Q: A tryptophan, largest of the side chains, sits on a helix near the N terminus of the target, an acyltransferase from Alphaproteobacteria.

The target reads: MSERKKSAWTGIARVLTPSFVVSLYYFLKFKAKISPKAEVEMSPKLHLGNDCHVGSFAKIKATDGVLKIGNRGRIAVGAFIDGGKGTTIGDNFIAGPHVHIVAANYSYSKKGVHLEDMDVISKGITIGDHVWLGAGVTVTDGAEIGDNTIVVANSLVTRKFPADVVLQGNPAKIIARR

The starting minibinder reads: SKEEKIKLLKMAIAFVEKFSKMFIKRIEEDSDDEGDVEEILEVVMEVTKEVLKPLKELEKEIKEED

Structure prediction before any mutation:
């Protein structure tokens, strides 16, 4: 069984854990408030800090590598976080509704290969402390967002940005310093 | 309370054990095909252990508080 097929079945099996079990565990262990309508993997690779809140219909996936989210994160309704093969998010992180953080991509260097048979690659994503992602922001593999940075709603972050900035656009650019 | 937390954890552990058994049984019954069935069951059993272990560890931690 290929690594990709094994990873898919691992993700399926983790989703079948009843949501109340996941919510109870994170509440008792980390003081986290995870909506029973959210899909948070109960995985040894998910490192969630204390006092995080995860809204309904959000999904947090730590199937293939470590996904670390610091203390006091606020992940709003419908957000999606796929840590890929390694992603780190700092303390006091805010993700608005329907934010997408996706640290995975297909390797399309091989020609003539069916999409389902392509390798998945992941450079990872790094997000610092005190970062606020507006509603509908997308952050893709290889991106870096420094501390104390705001990303305006509906922006696309694909590359590395320093601390203390405001990002906007598709693709995002620095529009202000903080 | 401590007793309520332990009761909730025991209920959660039992629920996971029952769900895992049901899922494994369903896979065995619905798979005529085979090549991957044993590997799929291995993944499911491993994920079940990944869920049960931290729950049981947390129950033990709470029992040992003060």
């Amino acid at each position: 069984m290929s690594e990709r097929k094994k990873s898919a079945w691992t993700g399926i099996a983790r989703v079948l854990t009843p949501s109340f079990v996941v919510s109870l565990y994170y509440f008792l262990k980390f003081k986290a408030k995870i909506s029973p309508k959210a899909e948070v993997e109960m995985s040894p690779k998910l490192h969630l800090g204390n006092d995080c809140h995860v809204g309904s219909f959000a999904k947090i996936k730590a199937t293939d590598g470590v996904l670390k989210i610091g203390n006091r994160g606020r992940i709003a309704v419908g957000a999606f976080i796929d840590g890929g093969k390694g992603t780190t998010i700092g303390d006091n992180f805010i993700a608005g509704p329907h934010v997408h953080i996706v640290a995975a991509n297909y390797s399309y260097s091989k020609k003539g290969v069916h999409l389902e048979d392509m390798d998945v690659i992941s450079k990872g994503i790094t997000i610092g402390d005190h970062v606020w992602l507006g509603a509908g922001v997308t952050v893709t593999d290889g991106a870096e967002i420094g501390d104390n940075t705001i990303v305006v709603a509906n922006s696309l972050v694909t590359r590395k940005f320093p601390a203390d900035v405001v990002l906007q656009g598709n693709p995002a650019k620095i529009i202000a310093r903080r | 309370s401590k007793e309520e937390k332990i009761k909730l954890l025991k209920m959660a552990i039992a629920f996971v054990e029952k769900f895992s058994k049901m899922f494994i049984k369903r896979i065995e019954e619905d798979s005529d095909d085979e090549g991957d069935v044993e590997e799929i069951l291995e993944v499911v059993m491993e994920v079940t252990k990944e869920v049960l272990k931290p729950l049981k560890e947390l129950e033990k931690e709470i029992k040992e508080e003060d």

What surrounds that tryptophan?

A: Target Trp9 belongs to a largely hydrophobic stretch of helices and loops, which the binder meets with two helices of its own. All structures and binding outcomes here come from computer models, not measurements. Each step makes a substitution in the working design, the best so far, and is compared with it.

Q: What does I40Q do, in the binder's second helix?

A: It comes out about level in the prediction, so Ile40 stays. The isoleucine rests against target Trp9, whereas glutamine finds no lasting partner. The binder settles differently, trading some contacts for others, which may offset the loss.

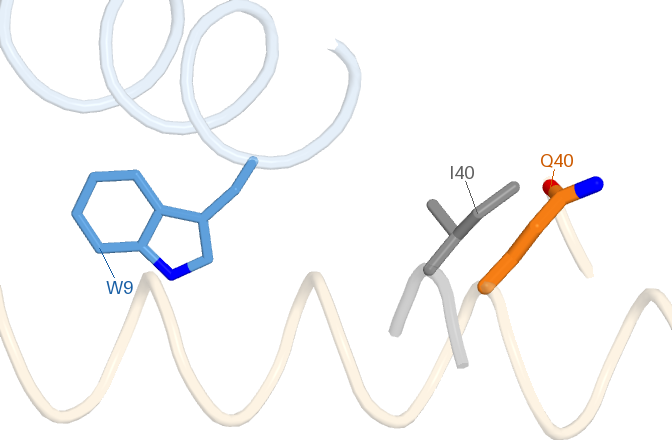
I40Q beside target Trp9, with the old side chain gray, the new one orange and target residues blue. In every panel, a dashed line is a polar contact in that particular model; the text counts only contacts that most of the models share.

Q: And P54M, further along that helix?

A: It is predicted to improve binding greatly and enters the working design. Proline touches target Tyr25 and Met42; methionine keeps both and extends to Ser43 and Pro44. Its long, flexible side chain probably fills this patch better, and removing a proline may also steady the helix.

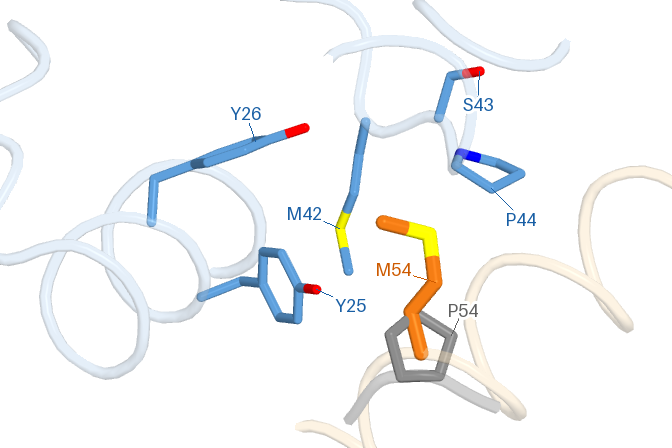
P54M with target Tyr25, Tyr26, Met42, Ser43 and Pro44.

Q: How does A12I fare, in the first helix?

A: It underperforms badly in silico, and Ala12 is kept. The alanine lies against target Val21, but with isoleucine the model cannot place the binder reliably. A larger, branched side chain may simply not fit.

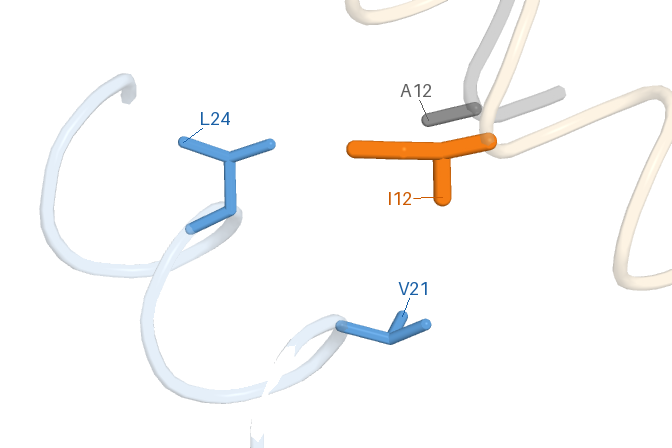
A12I with target Val21 and Leu24.

Q: What about L55V, in the second helix?

A: This is expected to hurt severely. Binder Leu55 nestles among target Val21, Tyr25 and Met42, and the valine variant has no dependable bound arrangement. A shorter side chain might leave that hydrophobic cluster underfilled, so leucine remains.

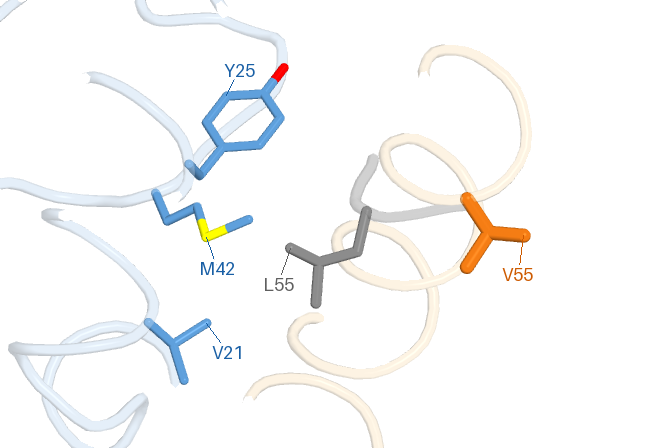
L55V overlaid on the earlier design's pose, with target Val21, Tyr25 and Met42.

Q: What happens with A12E?

A: It comes out far behind in the prediction and is dropped. No credible complex emerges. Glutamate would bring a charge next to target Val21, but since uncharged isoleucine also fares poorly, size is the likelier shared problem.

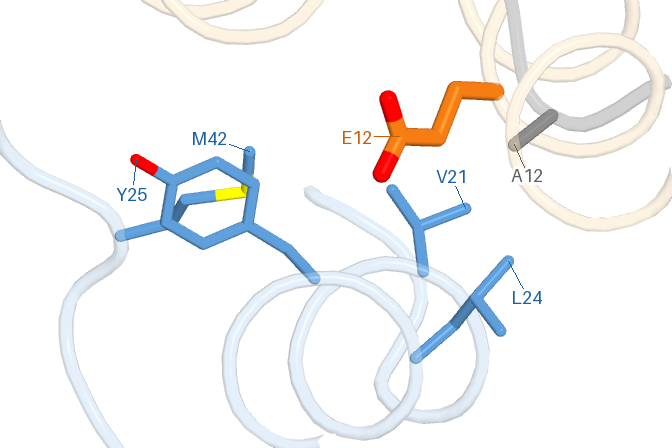
A12E overlaid on the earlier design's pose, with target Val21, Leu24, Tyr25 and Met42.

Q: And E61P, near the binder's C terminus?

A: It is predicted to impair binding heavily, so Glu61 stays. The glutamate forms a salt bridge with target Lys29, and the proline variant's placement is uncertain. Proline both removes the charge and disrupts helical hydrogen bonding, and this step cannot separate those effects.

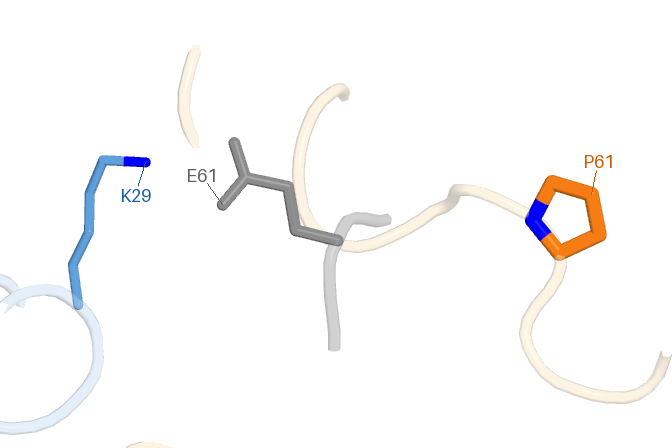
E61P overlaid on the earlier design's pose, with target Lys29.

Q: What does L55I give?

A: It underperforms by a wide margin in silico and is set aside, with no trustworthy model of the complex. Isoleucine matches leucine in size but branches closer to the backbone, suggesting that shape matters among target Val21, Tyr25 and Met42.

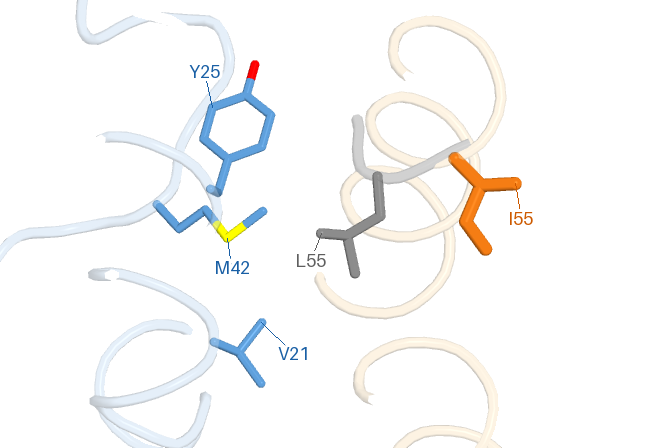
L55I overlaid on the earlier design's pose, with target Val21, Tyr25 and Met42.

Q: How about V43L, in the second helix?

A: It is expected to hurt, and Val43 is retained. Valine contacts target Lys6, Trp9 and Thr10, while leucine meets Ile12 instead. Binder Val47 also loses target Thr10. The longer side chain seems to sit less well along this target helix.

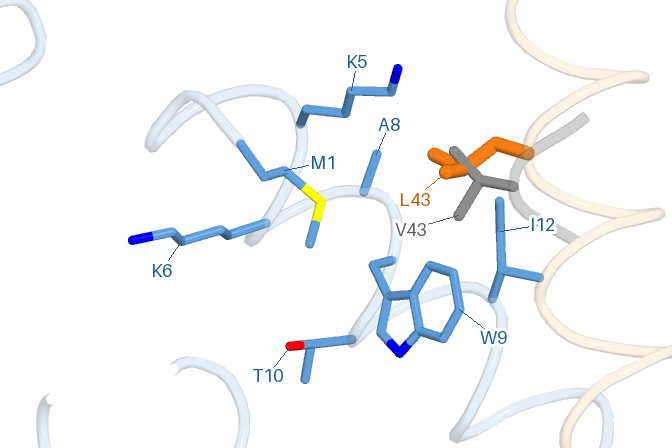
V43L with target Met1, Lys5, Lys6, Ala8, Trp9, Thr10 and Ile12.

Q: What comes of F19R, in the first helix?

A: It outperforms the working design in silico and is carried forward. Phenylalanine only grazes target Leu16, whereas arginine lies along Val15 and Leu16 and hydrogen-bonds to the Val15 backbone. The binder also repositions: its Phe23 moves from target Leu16 to Ile12 and Val15, and its Glu42 pairs with target Lys5. Any of these changes could contribute.

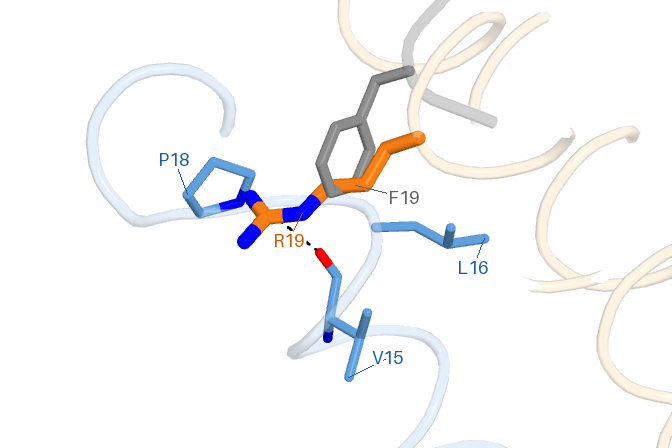
F19R with target Val15, Leu16 and Pro18.

Q: And reversing that charge with R19E?

A: The prediction is essentially unchanged, so Arg19 stays. Glutamate makes no persistent target contact, and the binder slips back toward its earlier arrangement. Arginine's hydrogen bond therefore looks dispensable, and what matters may be having a polar side chain here.

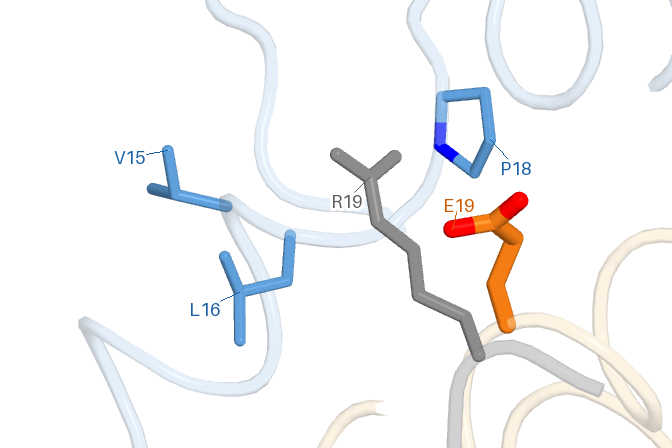
R19E with target Val15, Leu16 and Pro18.

Q: Where does L55A land?

A: Far behind in the prediction, and Leu55 remains. The model finds no convincing way to dock the variant. Alanine would be too short to replace leucine against target Val21, Tyr25 and Met42; together with valine and isoleucine, it points to a need for both reach and shape.

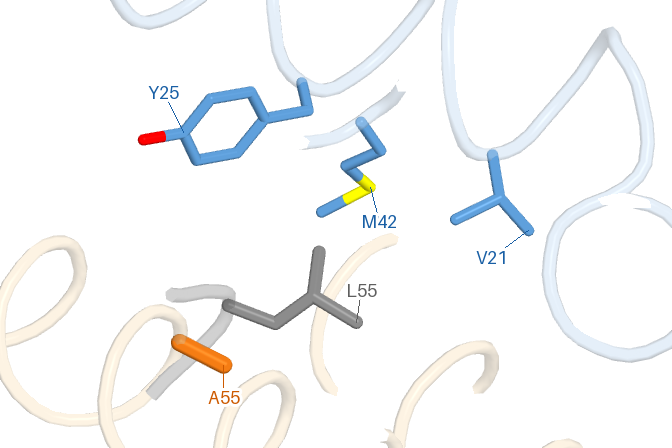
L55A overlaid on the earlier design's pose, with target Val21, Tyr25 and Met42.

Q: What is the effect of R19I?

A: It is expected to hurt a great deal and is not kept. Isoleucine cannot make arginine's hydrogen bond to target Val15, and the bound arrangement becomes unreliable. Glutamate lacks that bond too, so the added hydrophobicity is a more plausible cause.

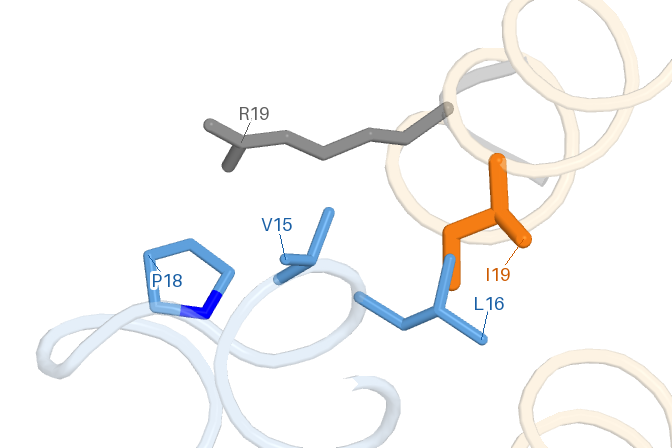
R19I overlaid on the earlier design's pose, with target Val15, Leu16 and Pro18.

Q: How does M54I compare?

A: It underperforms in silico, leaving Met54 in place. Isoleucine holds target Tyr25 and Met42 but falls short of Ser43 and Pro44, as proline does. Binder Glu50 loses target Pro44 too. This supports the idea that methionine's reach counts.

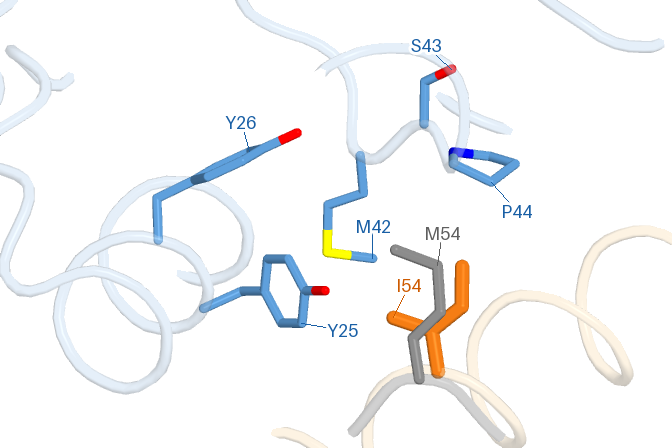
M54I with target Tyr25, Tyr26, Met42, Ser43 and Pro44.

Q: And V16H, in the first helix?

A: It is predicted to impair binding, so Val16 stays. Valine merely brushes target Leu16 and Val21, while histidine presses against Leu16 and Thr17 and hydrogen-bonds to Thr17. However, binder Val51 loses target Thr17, and binder Phe23 trades target Ile12 for Leu16. The new bond may not repay the disturbance to its neighbors.

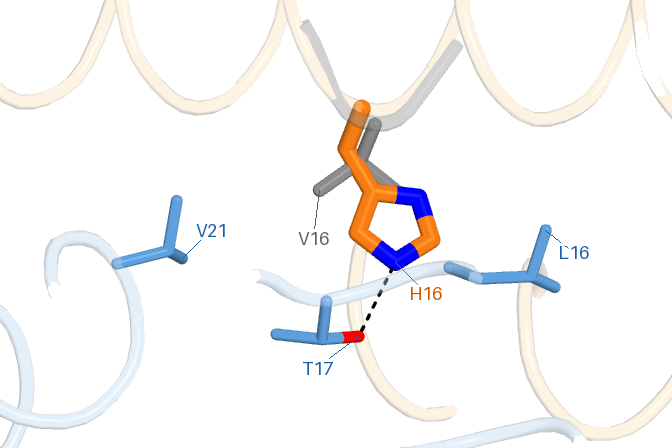
V16H with target Leu16, Thr17 and Val21.

Q: What about R19L?

A: It underperforms sharply in silico and is discarded. Arginine's contacts with target Val15 and Leu16 give way to a complex too uncertain to interpret. Leucine suits helices well, so its resemblance to isoleucine here again implicates hydrophobicity, though no contact shows why.

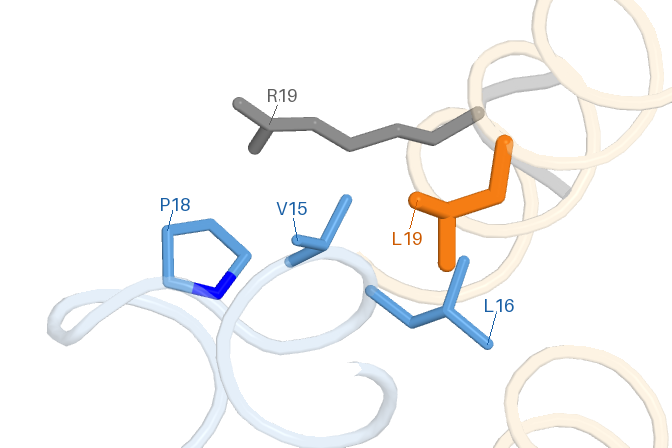
R19L overlaid on the earlier design's pose, with target Val15, Leu16 and Pro18.

Q: How does V51H do, in the second helix?

A: It comes out ahead in the prediction and joins the working design. Valine touches target Thr17 and Met42. Histidine keeps both, adds Ala13, and hydrogen-bonds to Thr17 and the Met42 backbone, while binder Val16 gains target Thr17. Able to donate and accept hydrogen bonds, the ring seems suited to linking these two target loops.

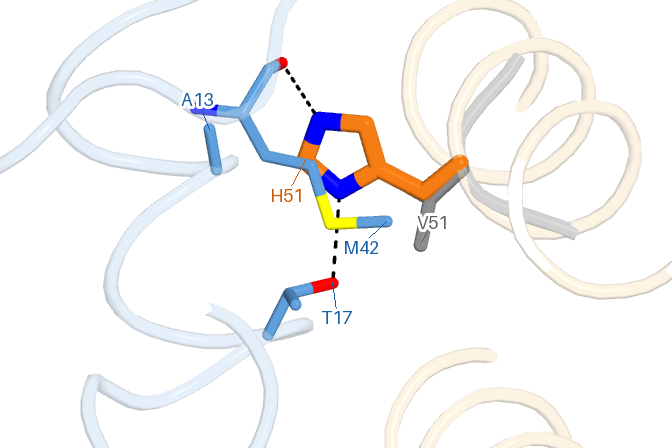
V51H with target Ala13, Thr17 and Met42.

Q: What follows from S20E, in the first helix?

A: It is expected to hurt, and Ser20 is kept. Serine only skims target Leu16, and glutamate holds on to nothing. The binder shifts, gaining contacts near the target's N terminus, but its Val16 leaves target Thr17, its Phe23 leaves target Ile12, and its Arg19 loses the backbone hydrogen bond. The cost appears indirect.

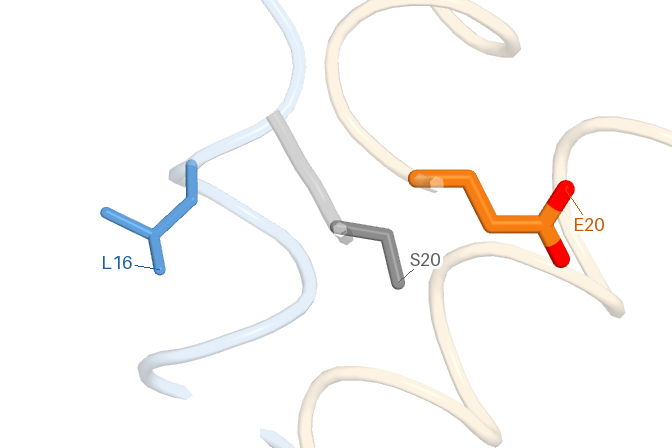
S20E with target Leu16.

Q: And V47F, in the second helix?

A: The variant comes out behind in the prediction, so Val47 stays. Valine fits among target Trp9, Ile12, Ala13 and Leu16, whereas phenylalanine touches Thr10 and Ala13. Despite gains elsewhere, binder Glu39, Glu42 and Val43 all lose target Lys5. The ring is probably too bulky for valine's niche.

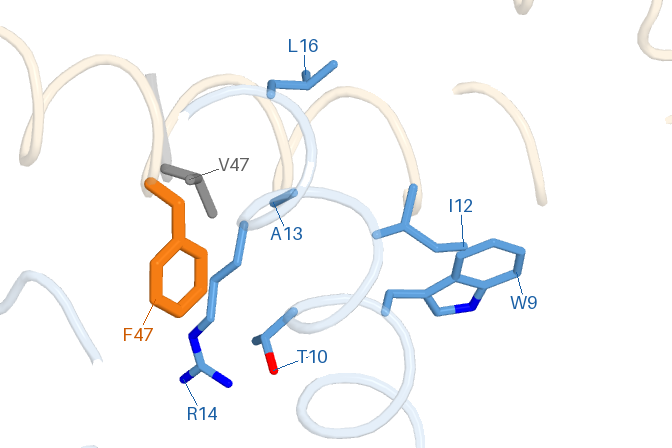
V47F with target Trp9, Thr10, Ile12, Ala13, Arg14 and Leu16.

Q: Which design is best overall?

A: The one carrying F19R/V51H/P54M. It far outperforms the start in silico, and its interface is modelled with confidence.

Its sequence is: SKEEKIKLLKMAIAFVEKRSKMFIKRIEEDSDDEGDVEEILEVVMEVTKEHLKMLKELEKEIKEED

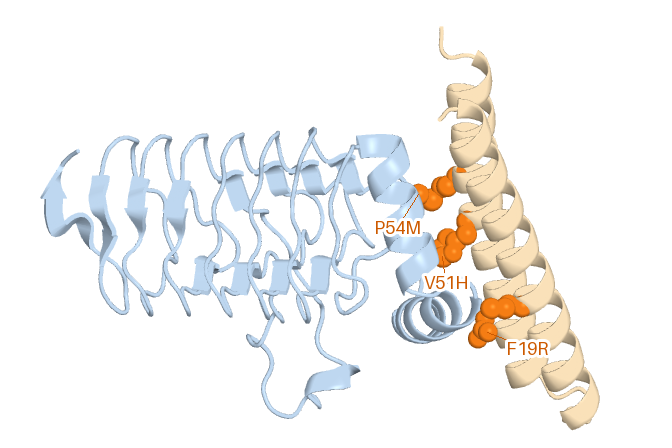
The whole final complex, with the target pale blue, the binder pale orange and side chains that differ from the start as orange spheres.

Q: What does this target want from a binder?

A: The predictions favor closely fitted side chains along the binder's second helix. Long, flexible Met54 spans target Tyr25 and the Met42 to Pro44 loop, and Leu55 sits beside it against target Tyr25 and Met42. Binder His51 supplies hydrogen bonds to target Thr17 and the Met42 backbone, while compact valines at 43 and 47 suit target Trp9 and Ile12. Binder Glu42 and Glu61 pair with target Lys5 and Lys29, though neither salt bridge's value is isolated.

On the binder's first helix, the predictions favor a small alanine at 12, valine at 16, serine at 20 and a charged residue at 19, where arginine and glutamate do about equally well. They disfavor hydrophobic residues at 19, extra bulk at 12, 16, 20, 43 or 47, isoleucine at 54, shorter or beta-branched replacements at 55, and proline at 54 or 61.